# Designing a minibinder against L-carnitine dehydrogenase

A protein surface made of both strands and helices poses a mixed chemical problem. A binder must cover nonpolar side chains, replace the hydrogen bonds that polar groups make with water, and accommodate nearby charges, all from one fold. Here that surface belongs to L-carnitine dehydrogenase from Aeoliella, and the binder has 68 residues.

Target sequence, possibly a single domain of the enzyme: MLLKPSIEQIKQLPHTYEADIPSDYLDEMGHMNVMWYTHLYGQGIRGFLNSVGFDRQYIEEQRCGTFALEKHVRYLSEVRVGENVAVYTRLVDCNGRLYHLMQYLVNETQQKLASTMETVSAHVDLNHRRMAEMPPHLTEAFEATAATHAELDWKSATCGVMGIR

Starting binder: MEFSLSQEYDEIKVYADGEVLAYIRAFGKLVGFSYSEAFFAMDDEEEKEEIREFVKEKAAEWAKELNQ

Predicted structure:
């Protein structure tokens, strides 16, 4: 059984989204709907892309975007209304067209790992709606980030059956 | 440091010295935030903490408005 990284280890990564959970996220059973986890992770992906220069200006000027190809999600502890959460993002690997992320949803109020989401995503040409090579400056930003994250001495808890190689 | 804000619909960008440092975004009653490439490149932890405090405060203000 693979051990989860600790909160202290996860916080060595940049948090790429943070928010308080609003009152309308509960379902009729008083649990946070799984759809809202997906939304939080989507915001975390946008935050990560902003942090490496894949921002709104890049998208508009280059007409390129991102397309998720695979996801793997674990739900580990609950999140309640009014609690503060943050998404921390590790760039596991990249190759100029594809990138492999592991994201950690931390319940900051309880200091617990609430969920993880692993994804493989593609850089895409929005005009032709197909995978496209990143320009060199973006590839370099991704590669630098991956190298920094690889220096962390703990395992990302990836599922073992996803990757870009 | 002195901050300025620019809002376009559902997003507030937080600037200092002409650089975007953070993004605050709303979706319904959910208000969250994240940081820019320039913010992560900073090495002055006191300045980074000042930015985090400002961003968190502004996100909370906006969330309060949207939640009542």
């Amino acid at each position: 059984m693979l051990l989860k990284p600790s909160i202290e280890q996860i916080k060595q990564l940049p948090h790429t989204y943070e928010a308080d959970i609003p009152s309308d996220y509960l379902d009729e059973m008083g649990h946070m709907n799984v759809m809202w986890y997906t939304h939080l992770y989507g915001q975390g992906i946008r935050g990560f892309l902003n942090s490496v220069g894949f921002d709104r200006q890049y998208i508009e000027e280059q007409r390129c975007g991102t397309f998720a190809l695979e996801k793997h999600v674990r739900y580990l502890s609950e999140v309640r209304v009014g609690e503060n959460v943050a998404v921390y993002t590790r760039l596991v690997d990249c190759n100029g067209r594809l990138y492999h992320l592991m994201q950690y949803l931390v319940n900051e109020t309880q200091q617990k790992l609430a969920s993880t989401m692993e994804t493989v995503s593609a850089h895409v040409d929005l005009n032709h709606r197909r995978m496209a090579e990143m320009p060199p400056h973006l590839t370099e930003a991704f590669e630098a980030t991956a190298a920094t994250h690889a220096e962390l001495d703990w395992k990302s808890a990836t599922c073992g059956v996803m990757g870009i190689r | 440091m002195e901050f300025s804000l620019s809002q376009e619909y559902d997003e507030i960008k937080v600037y200092a010295d002409g650089e975007v440092l953070a993004y605050i975004r709303a979706f319904g009653k959910l208000v969250g935030f994240s940081y820019s490439e320039a913010f992560f490149a900073m090495d002055d932890e006191e300045e980074k903490e000042e930015i985090r405090e400002f961003v968190k405060e502004k996100a909370a203000e906006w969330a309060k408005e949207l939640n009542q």

All structures and binding effects described here are computed, and none is measured. Each round tests a binder mutation against the incumbent, the best design so far.

## Round 1: Phe33Tyr

Binder Phe33, on strand 4, lies against target Glu18, and their backbones share a hydrogen bond. Adding a hydroxyl to the ring is predicted to weaken binding greatly. Tyrosine keeps these contacts and gains a hydrogen bond to Glu18, so the contacts do not explain the loss.

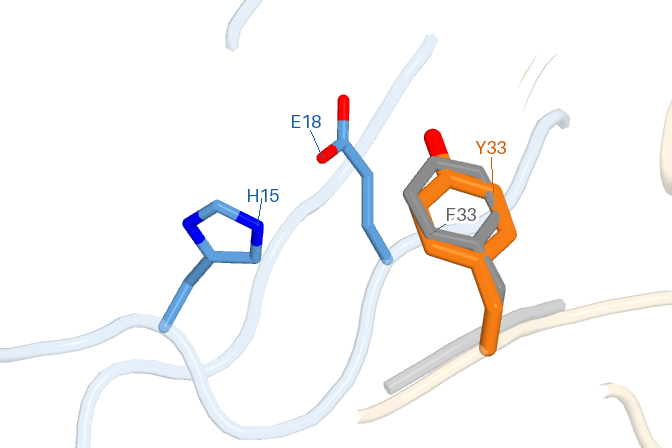
Phe33Tyr near target His15 and Glu18, with the old side chain gray, the new one orange and target residues blue. In every panel, a dashed line is a polar contact in that particular model; the text counts only contacts that most of the models share.

## Round 2: Leu30Ile

On the same strand, binder Leu30 nestles among target Ala19, Pro22, Tyr25 and Leu40. With its isomer isoleucine, computed binding goes down. Contact with Leu40 disappears, although binder Arg25 now meets target Arg46. Branching closer to the backbone probably fits this nonpolar patch less well.

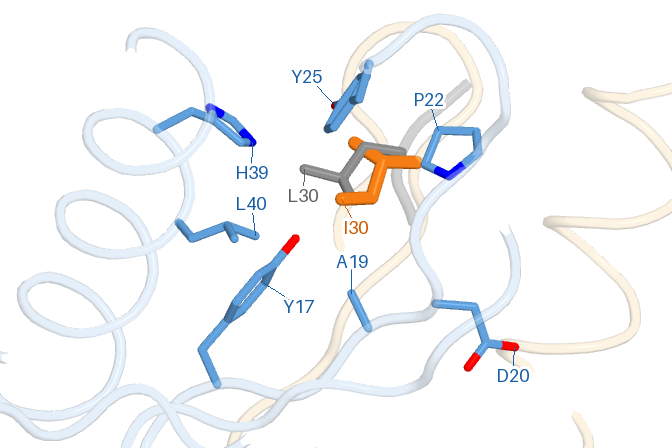
Leu30Ile with target residues including Ala19, Pro22, Tyr25 and Leu40.

## Round 3: Lys56Leu

Lys56, on binder helix 2, only grazes target Glu18. Leucine here is expected to hurt binding severely, and the variant cannot be placed reliably on the target. The positive charge may matter more near this carboxylate than the light contact suggests.

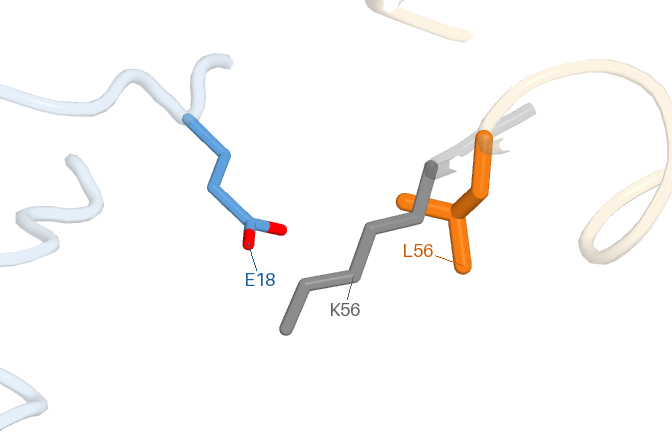
Lys56Leu beside target Glu18.

## Round 4: Phe27His

From strand 3, binder Phe27 rests against target Trp36 and His39. Histidine leaves predicted binding about the same, so phenylalanine stays. The smaller, more polar ring loses Trp36 but keeps His39, suggesting that the tryptophan contact is dispensable.

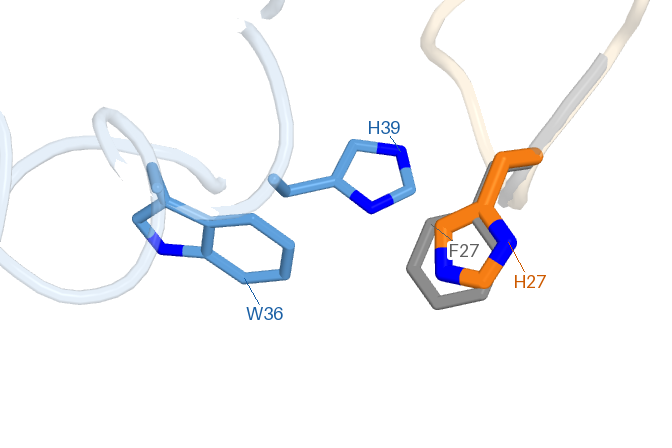
Phe27His with target Trp36 and His39.

## Round 5: Ser34Asn

Binder Ser34, on strand 4, makes only glancing contact with target Thr16, Gly47 and Asn50. Asparagine is predicted to improve binding, and this variant becomes the incumbent. Asn34 lies against Gly47 and hydrogen-bonds to Asn50, so the longer amide plausibly spans a gap that serine leaves open.

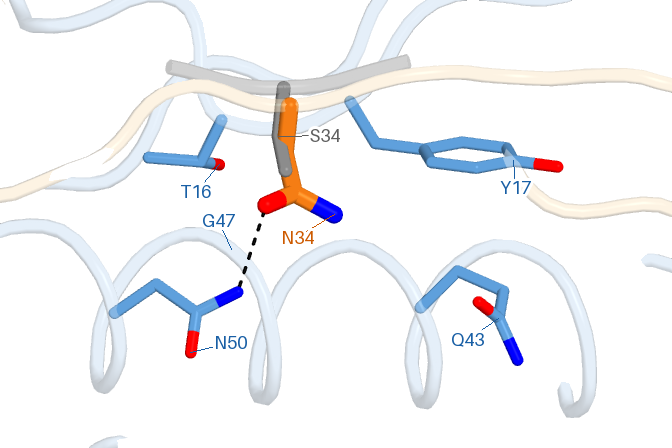
Ser34Asn amid target Thr16, Tyr17, Gln43, Gly47 and Asn50.

## Round 6: Glu37Leu

Glu37, on binder helix 1, contacts target Ser51, Val52 and Gly53, and its backbone hydrogen-bonds to that of target Asn50. Leucine is computed to be unfavorable and is dropped. It retains these contacts except Gly53, while binder Lys29 gains contact with target Asp24. A nonpolar side chain may be poorly suited to this end of the target helix.

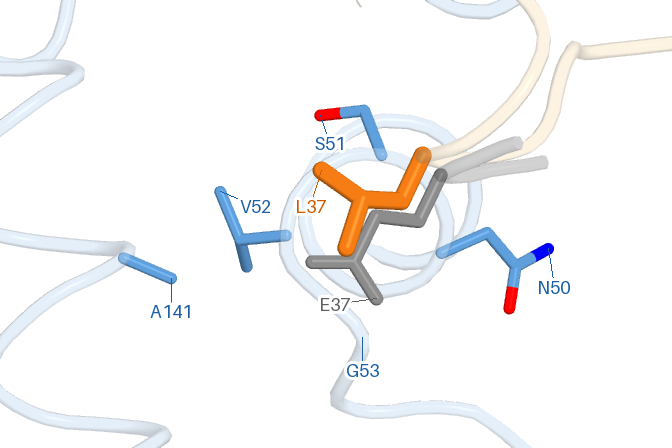
Glu37Leu near target Asn50, Ser51, Val52, Gly53 and Ala141.

## Round 7: Glu37Gln

The same glutamate, lying along target Asn50 to Gly53, now becomes its neutral amide. Computed binding goes up, and Gln37 joins Asn34 in the incumbent. Glutamine keeps only the Gly53 contact. Binder Lys29 again reaches target Asp24, but it does so with leucine too, so that cannot account for the difference. Removing the charge while staying polar may be what helps.

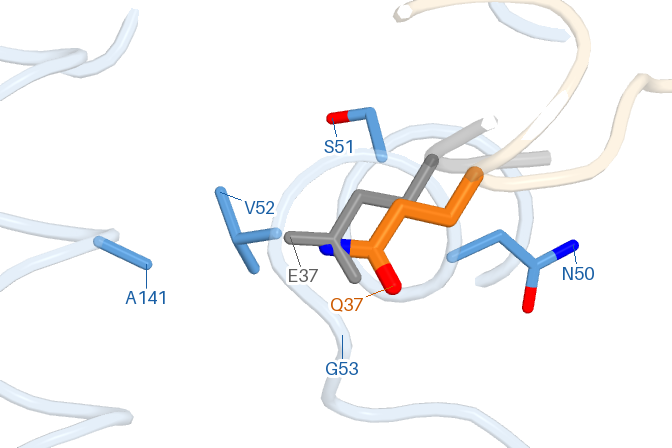
Glu37Gln near target Asn50, Ser51, Val52, Gly53 and Ala141.

## Round 8: Arg52Leu

Binder Arg52, on helix 2, brushes target His15. Replacing it with leucine is predicted to impair binding. The faint contact persists, but distant hydrogen bonds rearrange: binder Asn34 switches from the backbone of target Gln43 to target Asn50, and binder Gln37 replaces binder Tyr35 in bonding to Asn50 through its backbone. The cost may come from a shift in how the binder sits.

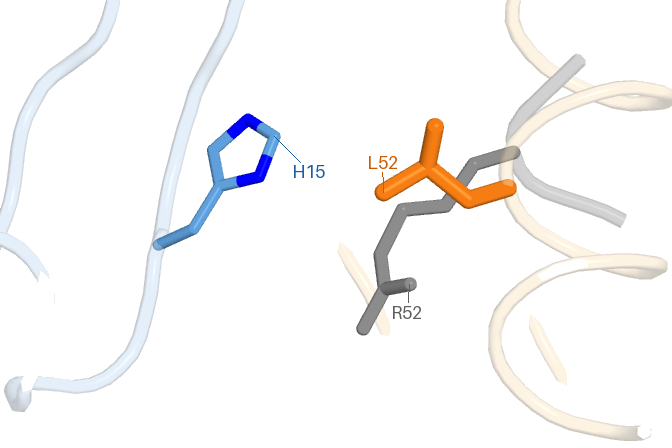
Arg52Leu beside target His15.

## Round 9: Val31Ala

Val31, on binder strand 4, is at the fringe of target Glu18, Ala19 and Asp20. Trimming it to alanine has little effect on computed binding, and the incumbent stands. Alanine skims only Ala19, and binder Leu30 loses target Leu40. Valine's extra bulk appears to contribute little.

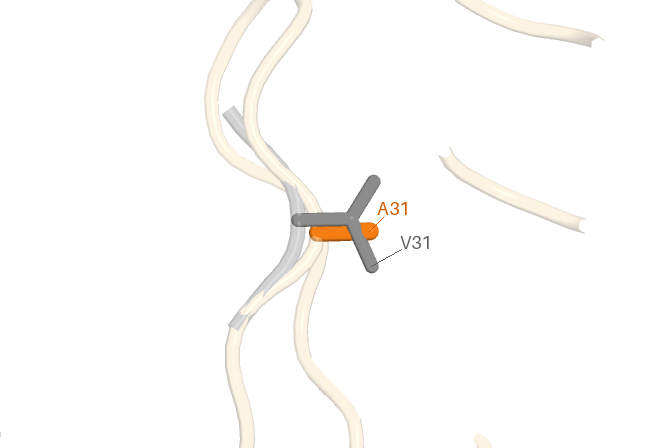
Val31Ala, with no target residue close enough to be drawn.

## Round 10: Phe40Glu

Binder Phe40, on helix 1, leans on target Pro14 and Ser51. Glutamate is expected to hurt binding. It keeps Ser51 but loses Pro14, and the hydrogen bonds around target Asn50 rearrange as in round 8. A carboxylate is probably a poor substitute for an aromatic face against proline.

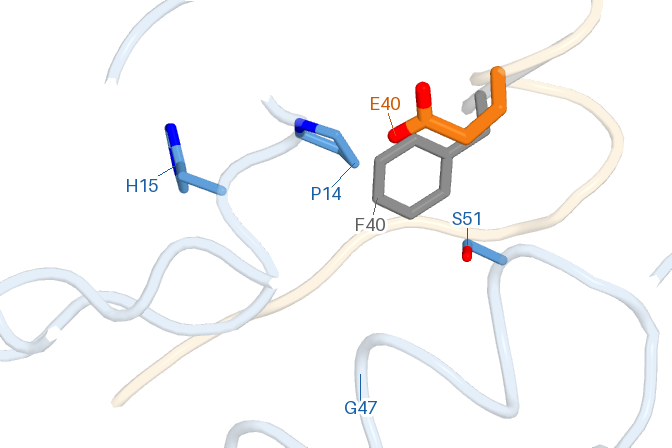
Phe40Glu with target Pro14, His15, Gly47 and Ser51.

## Round 11: Gly32Ile

Gly32, on binder strand 4, lightly contacts target Tyr17, Glu18 and Ala19. With isoleucine, computed binding falls steeply, and no dependable bound arrangement emerges. A bulky, branched side chain likely has no room where the binder and target strands approach each other.

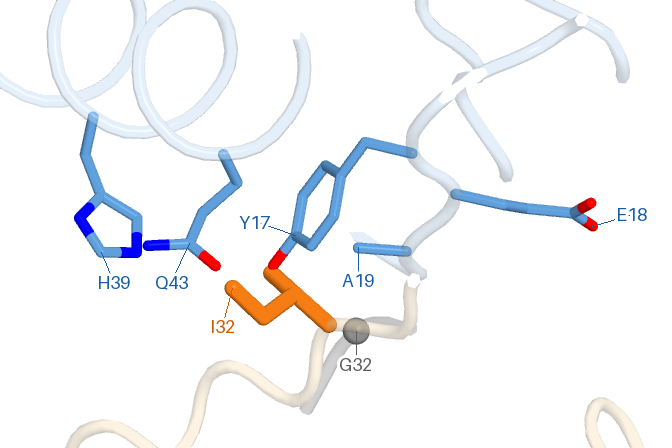
Gly32Ile laid onto the earlier design's pose, with target Tyr17, Glu18, Ala19, His39 and Gln43.

## Round 12: Leu30Met

Binder Leu30, still among target Ala19, Pro22, Tyr25 and Leu40, becomes methionine. The mutation is computed to be roughly neutral and is not kept. Methionine reaches the same partners, and binder Phe27 gains a backbone hydrogen bond to Tyr25. A flexible nonpolar chain seems to fill the patch as well as leucine does.

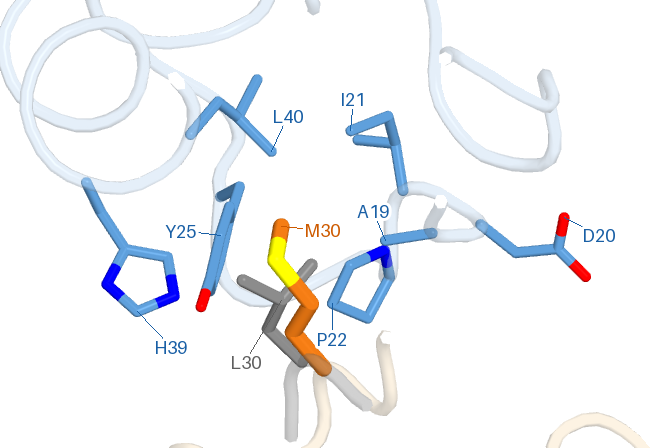
Leu30Met with target residues including Ala19, Pro22, Tyr25 and Leu40.

## Round 13: Ala60Arg

Ala60, on binder helix 2, has no consistent contact with the target. Arginine is predicted to strengthen binding and is carried forward with Asn34 and Gln37. It forms a salt bridge with target Asp20, while binder Arg25 gains a hydrogen bond to target Gln43. The long cationic side chain probably helps by reaching a previously unused carboxylate.

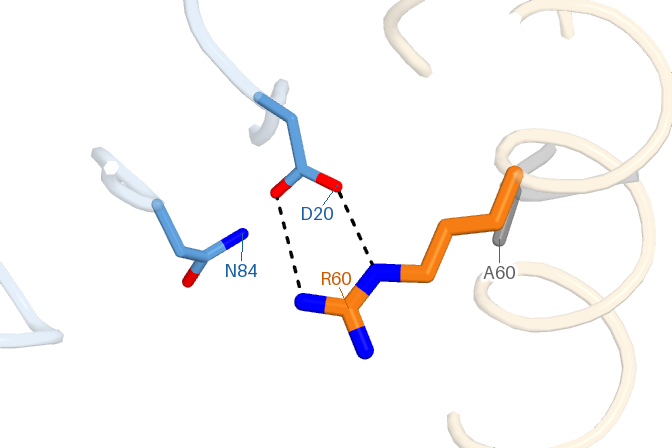
Ala60Arg near target Asp20 and Asn84.

## Round 14: Phe27His

Histidine again replaces binder Phe27 beside target Trp36 and His39, this time with binder Arg60 present. Predicted binding is essentially unchanged, and phenylalanine remains. Histidine again keeps only His39, and binder Arg25 loses its bond to target Gln43, which suggests that this bond is worth little.

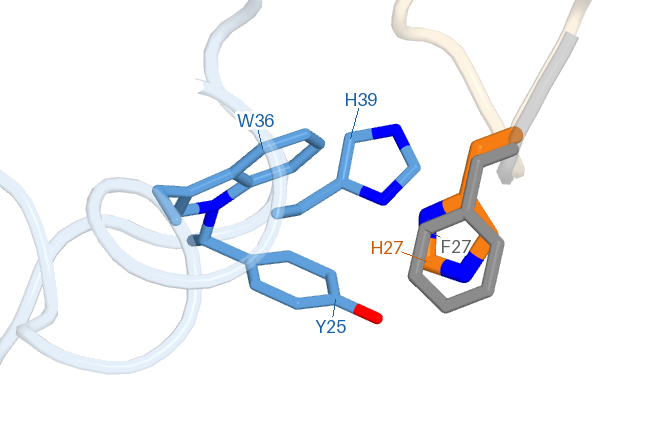
Phe27His with target Tyr25, Trp36 and His39.

## Round 15: Lys13Glu

Binder Lys13, on strand 2, sits near another positive charge, target Arg56. Reversing its charge leaves computed binding about level, so lysine is retained. Glu13 does form a salt bridge with Arg56. Water may screen this pair, or binder Glu11, which pairs with Arg56 in the incumbent, may already meet the need.

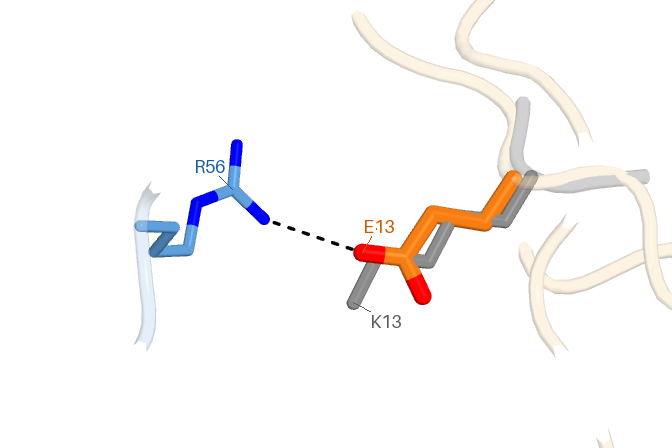
Lys13Glu beside target Arg56.

## Round 16: Leu30Ala

Binder Leu30, in contact with target Ala19, Pro22, Tyr25 and Leu40, is cut back to a methyl group. This is predicted to weaken binding. Alanine reaches only Pro22 and Tyr25; binder Lys29 also loses Pro22, and binder Arg25 loses its bond to target Gln43. Given isoleucine and methionine, the patch appears to need both reach and a suitable shape. Losing Leu40 alone is an incomplete explanation, since round 9 tolerates it.

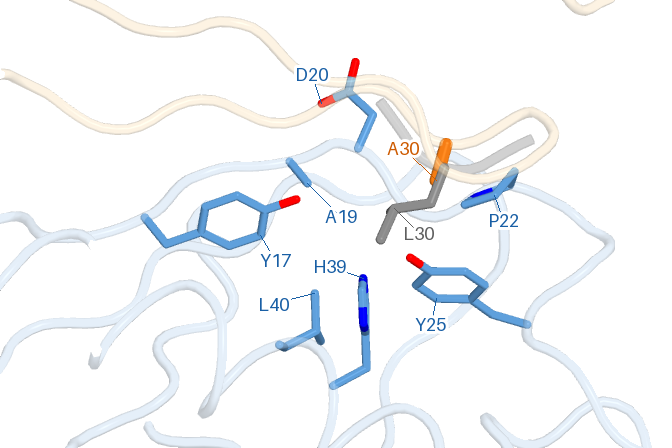
Leu30Ala with target residues including Ala19, Pro22, Tyr25 and Leu40.

## The final design: Ser34Asn/Glu37Gln/Ala60Arg

The best design is the incumbent from round 13. Its predicted binding is far better than that of the starting binder, and its interface is modelled with confidence.

Final binder: MEFSLSQEYDEIKVYADGEVLAYIRAFGKLVGFNYSQAFFAMDDEEEKEEIREFVKEKAREWAKELNQ

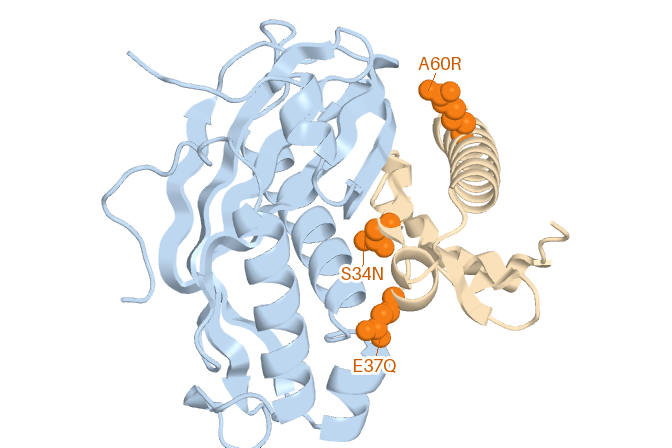
The whole final complex, with the target pale blue, the binder pale orange and the Ser34Asn/Glu37Gln/Ala60Arg side chains as orange spheres.

## What this target wants from a binder

The predictions favor an interface built on binder strand 4, whose Phe33 pairs its backbone with that of target Glu18. Along this strand they favor leucine or methionine at 30 for the nonpolar patch, glycine at 32, and asparagine at 34, which in the final model contacts target Tyr17 and Gly47 and hydrogen-bonds to the backbone of target Gln43.

On binder helix 2, positive side chains suit the target's acidic strand: in the final model, binder Lys56 and Arg60 form salt bridges with target Glu18 and Asp20, respectively. On helix 1, neutral, polar Gln37 and aromatic Phe40 are preferred. Binder positions 13, 27 and 31 tolerate the substitutions tried.

The predictions argue most strongly against bulk at binder position 32, tyrosine at 33 and leucine at 56. They also disfavor alanine or isoleucine at 30, leucine at 37 or 52, and glutamate at 40.